# A minibinder sheet against the helices of CheX

The target, the chemotaxis phosphatase CheX from *Demequina*: MTATIDWAPVLAGDPLLQISQELFSTMIDLEPGLVERWVGDRPILDDPRYTWVDVAGEQLVRVVIGTGRETGEAITRALLGLPDGTPVSDEDYVDAVGEVANVVCGNVKSLVTHPGTLTIPVVAPAAPALEHGTCLEDACLSWRGAPITVALWLLP

The starting design, a 67-residue minibinder: ERMVRRAYFQLPKKGDGNFFLSFAIFVPEDGKSLTLNYLDRDANKVQSYELKNFDEVLEKIEEILSQ

Predicted starting complex, target first:
Amino acid sequence: MTATIDWAPVLAGDPLLQISQELFSTMIDLEPGLVERWVGDRPILDDPRYTWVDVAGEQLVRVVIGTGRETGEAITRALLGLPDGTPVSDEDYVDAVGEVANVVCGNVKSLVTHPGTLTIPVVAPAAPALEHGTCLEDACLSWRGAPITVALWLLP
Amino acid sequence: ERMVRRAYFQLPKKGDGNFFLSFAIFVPEDGKSLTLNYLDRDANKVQSYELKNFDEVLEKIEEILSQ
């Protein structure tokens, strides 16, 4: 059992959408309904930023979150209780989007009872290397009308 | 009031279709109270409670889990 995780039942429940809806509702929006599935073609992120967290172990799991820069700043303001338009420092930005990725990855870890440990979040303008990885789920979401991508990968 | 620390965790929940219930806890800078949030999907609402200490948070969580 510990050598192979059965992802099929977990993936059938739309875990990335469900986790994102719970996280945003309880920590960011303080109301439900502002995260939903993106409708249409895969969105293009304006001034993209990518944040990822891994669960380290025999089977490496990576959650990658993509947002536009402005969306990440809005997330940061919401988490810190800052007024709209307040400048967001790089330190606060990294801490906020990193917390989002940490929570999503931690929820995935719990869903499959992965025995590993979470890594420190990484934030970058380019997506991480995913060579030889398997994409388990690639969710395109809408938050307040802005696109957010959340992807779940297994890496060798 | 300014929230200085946040914690997010999930607990197993009885019932069809839901494997756990997720909670967010906010602790203000002065540390005198805590805010506990959870998404009540049946009511379609985020329930929010201001509580005095962690013991009260645990009591509220147990109450919610027994619904």

The binder lays a four-stranded sheet against a mostly helical site. One target helix presents Glu22, Leu23, Ser25, Thr26 and Met27 before running into a loop at Leu30. Nearby on the target lie Leu79, Leu80 and a helical stretch bearing Asp95, Glu99, Val103 and Asn107.

Every structure here, and every gain, loss or lack of change, is a computational estimate rather than a measurement. Substitutions are always in the binder, and each variant is compared with the baseline, the best design up to that point.

## The first strand and the loop at position 41

Arg6→Ala is predicted to be harmless, and the baseline keeps its arginine. On the first strand, Arg6 rests against target Met27, whereas alanine only grazes target Met27 and Glu99. The long side chain apparently contributes little in this setting.

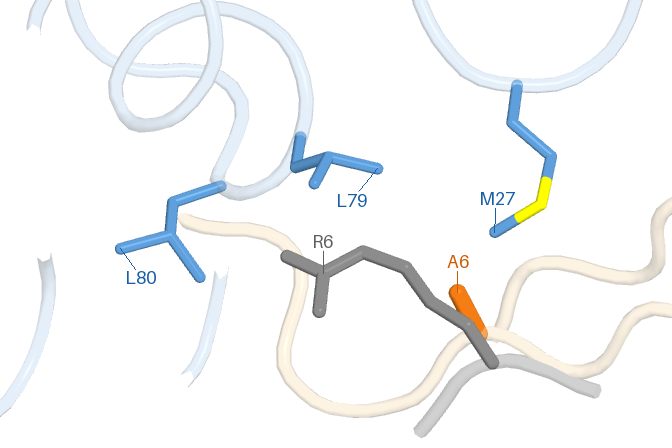
Arg6→Ala, with the old side chain in gray, the new one in orange, and target Met27, Leu79 and Leu80 in blue. Each close-up shows one of several predicted models, with close polar atoms joined by dashes; the text counts only contacts that most of the models share.

Further along the strand, Gln10→Tyr is predicted to be helpful and enters the baseline. Like glutamine, tyrosine lies against target Asn107 and hydrogen-bonds to target Ser110. It also packs against that serine and bonds to the backbone of target Gly106, so its longer reach may explain the gain here.

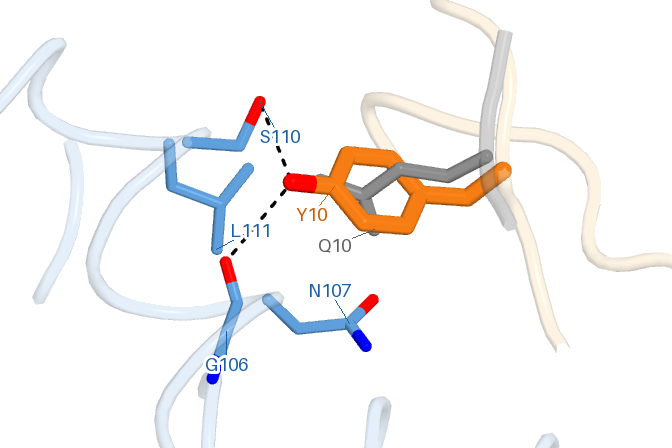
Gln10→Tyr beside target Gly106, Asn107, Ser110 and Leu111.

Arg41→Gln is predicted to be tolerated, without a gain that would carry it forward. This loop residue exchanges packing and a salt bridge with target Glu22 for a hydrogen bond to the same residue. A neutral donor seems to serve about as well as a charged one.

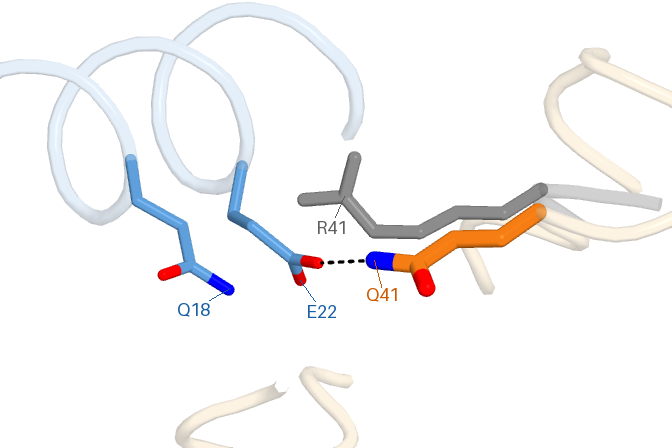
Arg41→Gln near target Gln18 and Glu22.

## Across the first and second strands

For Phe26→Arg the predicted effect is advantageous, and the baseline adopts it. The phenylalanine, on the second strand, touches target Met27. Arginine keeps that contact and extends to target Leu30, while binder Tyr10 settles against target Gly106. A flexible aliphatic stem with a water-friendly tip plausibly suits this patch better than a rigid ring.

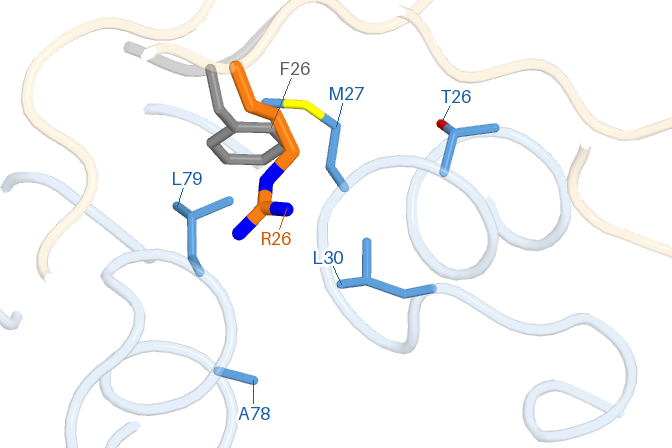
Phe26→Arg among target Thr26, Met27, Leu30, Ala78 and Leu79.

Tyr10→Gln, which restores the starting residue, is predicted to be helpful, leaving Arg26 as the baseline's only change from the start. Tyrosine's contacts with target Gly106, Asn107 and Ser110 give way to a hydrogen bond to that asparagine. Binder Ser22 gains a bond to target Glu22, while binder Phe19 and Phe20 leave target Leu111. The contacts do not explain why the preference reverses, though the arrival of Arg26 may matter.

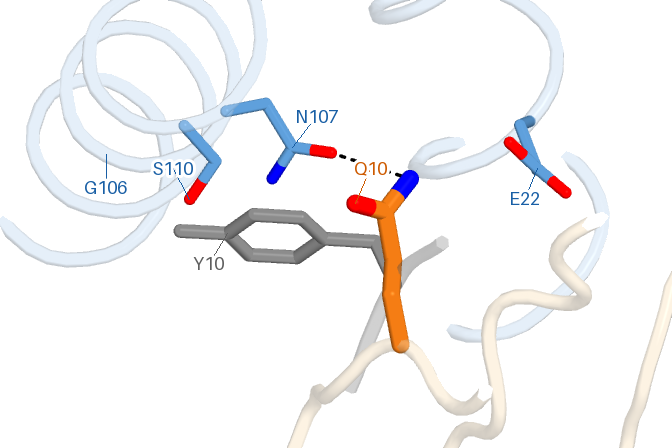
Tyr10→Gln with target Glu22, Gly106, Asn107 and Ser110.

Together, Tyr8→Ala, Ser22→Thr and Ala24→Phe are predicted to be severely damaging, and none is kept. Tyr8 spans target Leu23, Met27 and Val103, a hydrophobic patch that alanine hardly reaches. Thr22 still meets target Glu22, now with a backbone hydrogen bond. Phe24 puts a ring where a methyl group met target Thr26 and Met27, and also reaches target Leu79. Meanwhile binder Arg2, Arg6 and Arg26 lose packing. Both a hollow at position 8 and crowding at 24 are plausible, but this variant cannot apportion the loss.

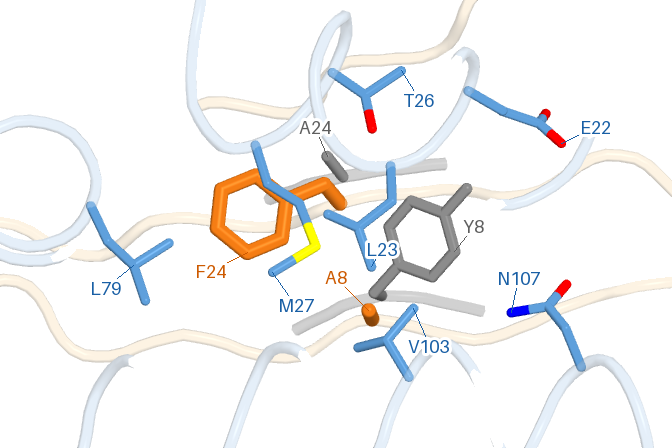
Tyr8→Ala and Ala24→Phe against target Leu23, Thr26, Met27, Leu79 and Val103.

Ser22→Val is predicted to be harmful, so serine stays. Both residues pack against target Glu22, but valine has no hydroxyl to hydrogen-bond with it. That loss may be the cost in this background, and new contacts from binder Tyr8 to target Glu99 and from binder Gln10 to target Asn107 do not make up for it.

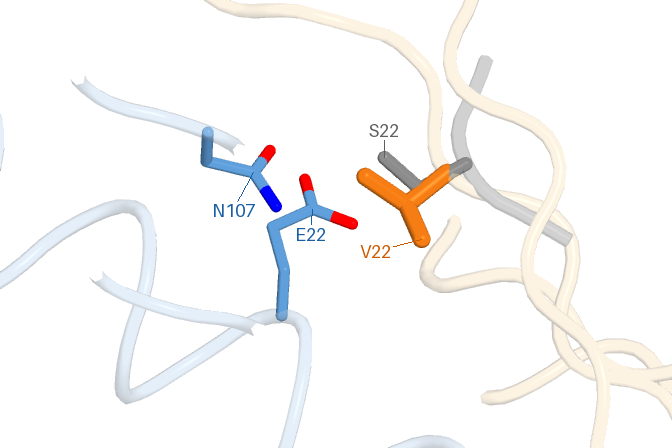
Ser22→Val beside target Glu22 and Asn107.

The prediction for Ala24→Ile is that it is very harmful, and the baseline is unchanged. Isoleucine meets the same target residues as alanine, Thr26 and Met27, while binder Arg6 loses its hold on that methionine. The branched side chain finds no new partner and probably props the sheet away from the helix.

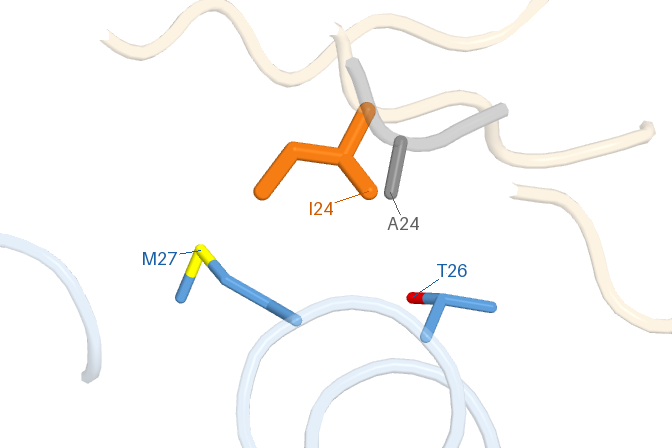
Ala24→Ile facing target Thr26 and Met27.

## The third strand and its neighbour

Thr35→Glu is predicted to be advantageous and joins the baseline. The threonine, on the third strand, has no lasting contact with the target, and glutamate merely brushes target Leu30. Elsewhere, binder Arg26 gains a hydrogen bond to the backbone of target Leu79, while binder Leu39 and Arg41 lose contacts with target Glu22 and Gln18, respectively. The benefit may be indirect, with the carboxylate helping to orient Arg26 on the adjacent strand.

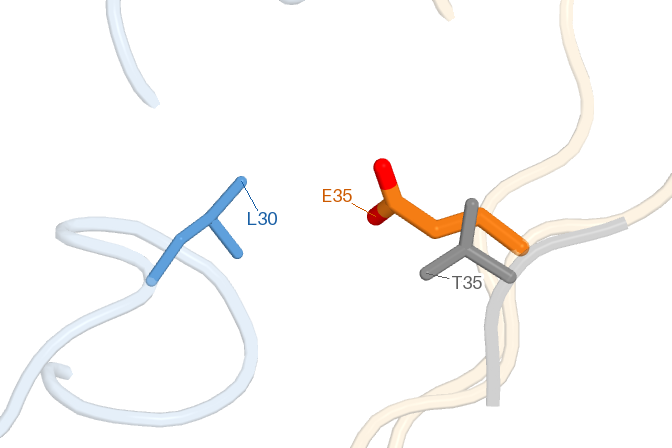
Thr35→Glu near target Leu30.

With Glu35 in place, Ser22→Val is predicted to be strongly damaging and is set aside. The hydrogen bond to target Glu22 again disappears, and this time so does the bond from binder Arg26 to the backbone of target Leu79. That further loss may explain the steeper penalty, which comes despite added packing by binder Arg6, Gln10 and Phe20.

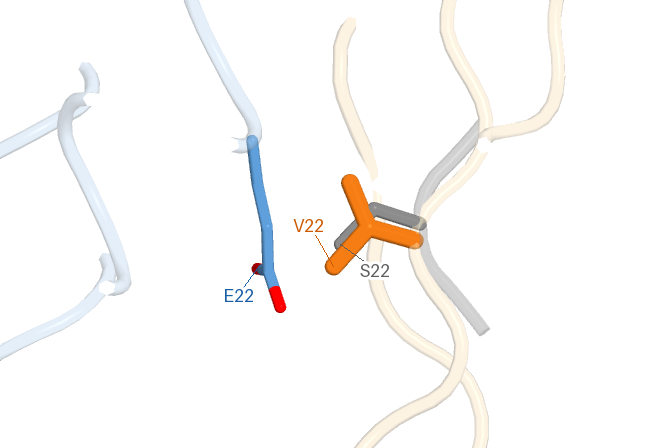
Ser22→Val next to target Glu22.

Asn37→Asp is predicted to be highly damaging, and asparagine remains. Its amide packs against target Thr26 and hydrogen-bonds to that residue's backbone. Aspartate does neither and touches target Leu30 instead, while binder Tyr8 and Gln10 rearrange their contacts. Backbone carbonyls near the end of a helix welcome a donor, so a carboxylate of almost the same shape is probably repelled.

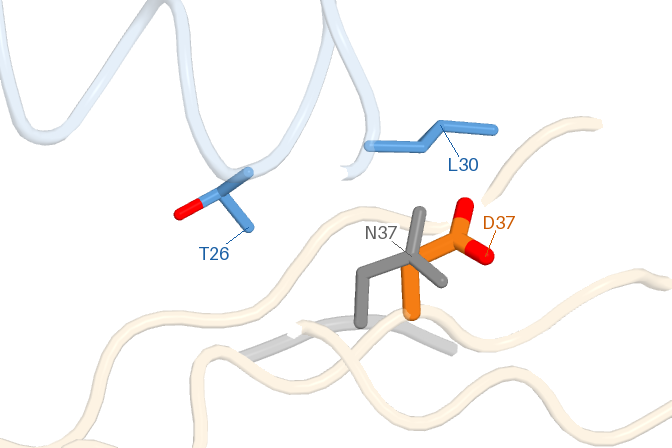
Asn37→Asp with target Thr26 and Leu30.

## The loops and the face of the sheet

The combination of Met3→Ile, Ser22→Val and Arg41→Asn is predicted to be helpful, and all three pass into the baseline. Ile3 preserves methionine's packing and backbone-to-backbone hydrogen bond with target Leu80. Val22 gives up its predecessor's bond to target Glu22, and Asn41 loses the arginine's faint contact with target Gln18 and Glu22.

Other binder residues adjust: Arg6 packs against target Glu99, Tyr8 reaches target Glu22, and Arg26 trades a backbone bond at target Leu79 for one at target Met27. The gain may lie in this resettling. No single substitution can take the credit, and valine, harmful alone, is evidently acceptable in this company.

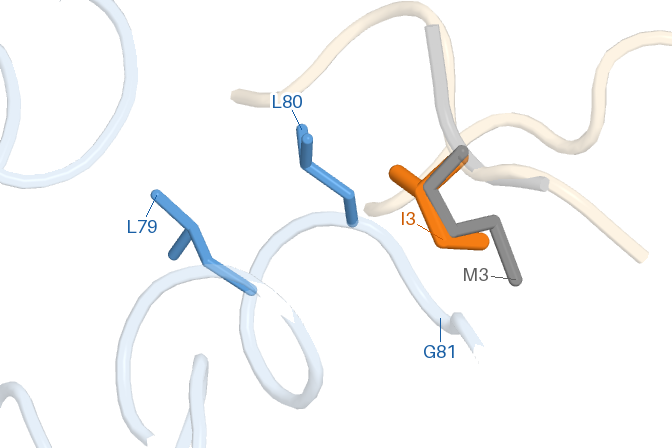
Met3→Ile alongside target Leu79, Leu80 and Gly81.

Arg6→Asn, Ala24→Pro and Leu39→Met are jointly predicted to be very harmful and are dropped. Asn6 bonds to the backbone of target Leu79 but forfeits the salt bridges that arginine now makes with target Asp95 and Glu99. Pro24 still touches target Thr26 and Met27, and residue 39 moves from target Glu22 to target Pro32. The whole binder shifts, and its Tyr8 parts from target Glu22 and Leu23. Proline lacks a backbone NH and may distort the strand, although its share of the damage is not isolated.

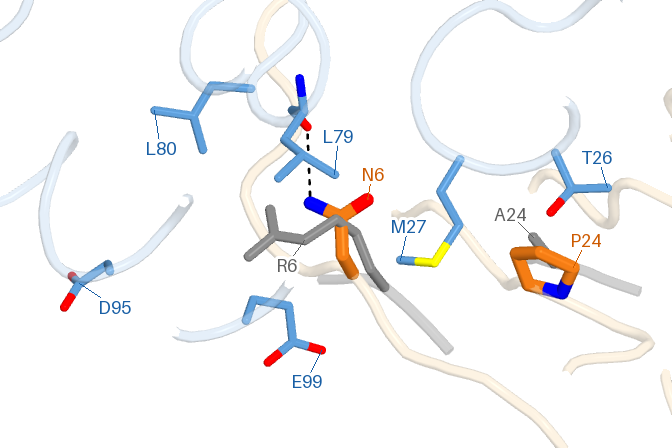
Arg6→Asn and Ala24→Pro among target Thr26, Met27, Leu79, Asp95 and Glu99.

Leu39→Thr, on the third strand, is predicted to be severely harmful, so leucine is retained. Packing against target Glu22 is replaced by hydrogen bonds to target Ser25 and Thr26. Binder Tyr8 also loses target Glu22, and binder Arg26 loses target Leu30. Polar groups must shed water to bond with each other, and the new bonds probably fail to repay the lost packing.

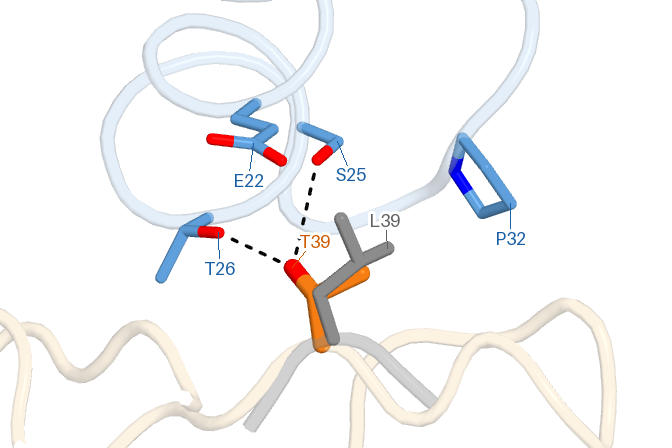
Leu39→Thr with target Glu22, Ser25, Thr26 and Pro32.

For Tyr8→Val the predicted effect is highly damaging, and tyrosine stays. The ring covers target Glu22, Leu23, Met27 and Val103, whereas valine reaches only the methionine and valine. Binder Arg6 also loses its salt bridge to target Glu99, and binder Arg26 its bond to the backbone of target Met27. Hydrophobicity alone seems insufficient without the breadth of the ring.

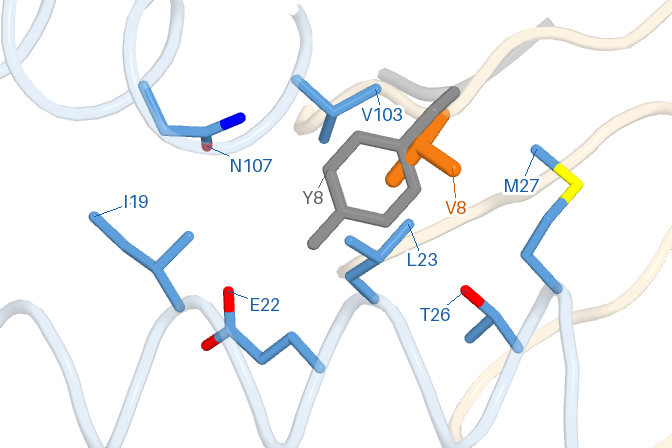
Tyr8→Val facing target Glu22, Leu23, Met27 and Val103.

Arg6→Trp is predicted to be tolerated, leaving the baseline as it is. Tryptophan gives up the salt bridges to target Asp95 and Glu99 but keeps the packing against target Met27, Leu79 and Glu99. It adds contact with target Leu80 and a hydrogen bond to the backbone of target Leu79. These additions appear to balance the lost charge pairing.

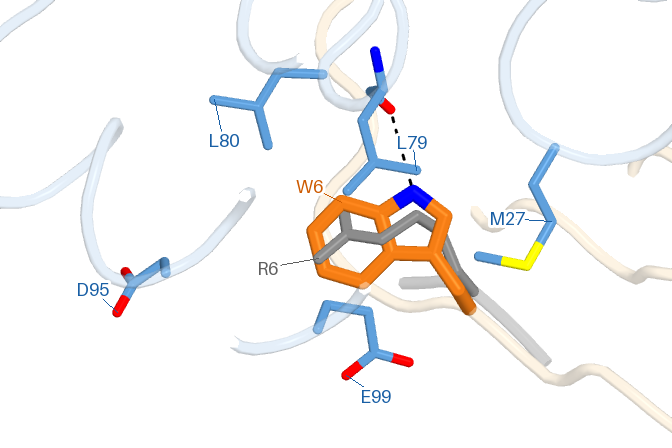
Arg6→Trp among target Met27, Leu79, Leu80, Asp95 and Glu99.

Ala24→Met is predicted to be strongly damaging and is not adopted. Methionine touches only alanine's partners, target Thr26 and Met27. Neighbouring residues pick up other contacts, but binder Arg6 loses its packing on target Met27, binder Arg26 its bond to that residue's backbone, and binder Tyr8 its contact with target Glu22. Since a flexible chain fares as poorly as branched isoleucine, size is the likely obstacle.

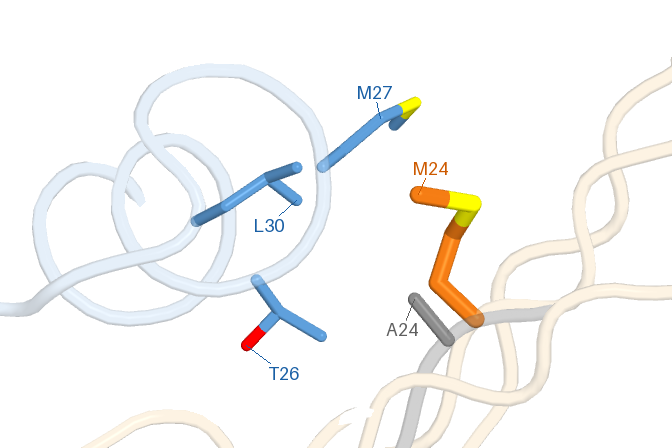
Ala24→Met against target Thr26, Met27 and Leu30.

## The interface as a whole

The best design overall: ERIVRRAYFQLPKKGDGNFFLVFAIRVPEDGKSLELNYLDNDANKVQSYELKNFDEVLEKIEEILSQ

It carries Met3→Ile, Ser22→Val, Phe26→Arg, Thr35→Glu and Arg41→Asn. It is predicted to be far better than the starting design, and its interface is modelled with confidence.

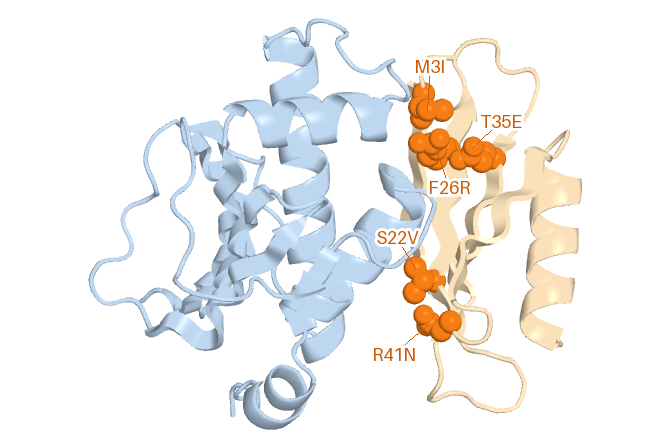
The final complex, with the target in pale blue, the binder in pale orange, and side chains that differ from the start as orange spheres.

The predictions favor a sheet that sits close against target Thr26 and Met27. On the binder, that means a broad aromatic ring at position 8, a small alanine at 24, an amide donor at 37 and leucine's nonpolar bulk at 39. Around this core they prefer arginine at 26, where it can both pack and bond to the target backbone, together with glutamate at 35 and glutamine at 10.

Binder positions 6 and 41 are more permissive, while at 22 serine is preferred to valine unless Ile3 and Asn41 come with the change. The substitutions to avoid, by these predictions, are those that enlarge residue 24, shrink residue 8, turn the amide at 37 into an acid, or put a short polar side chain at 39.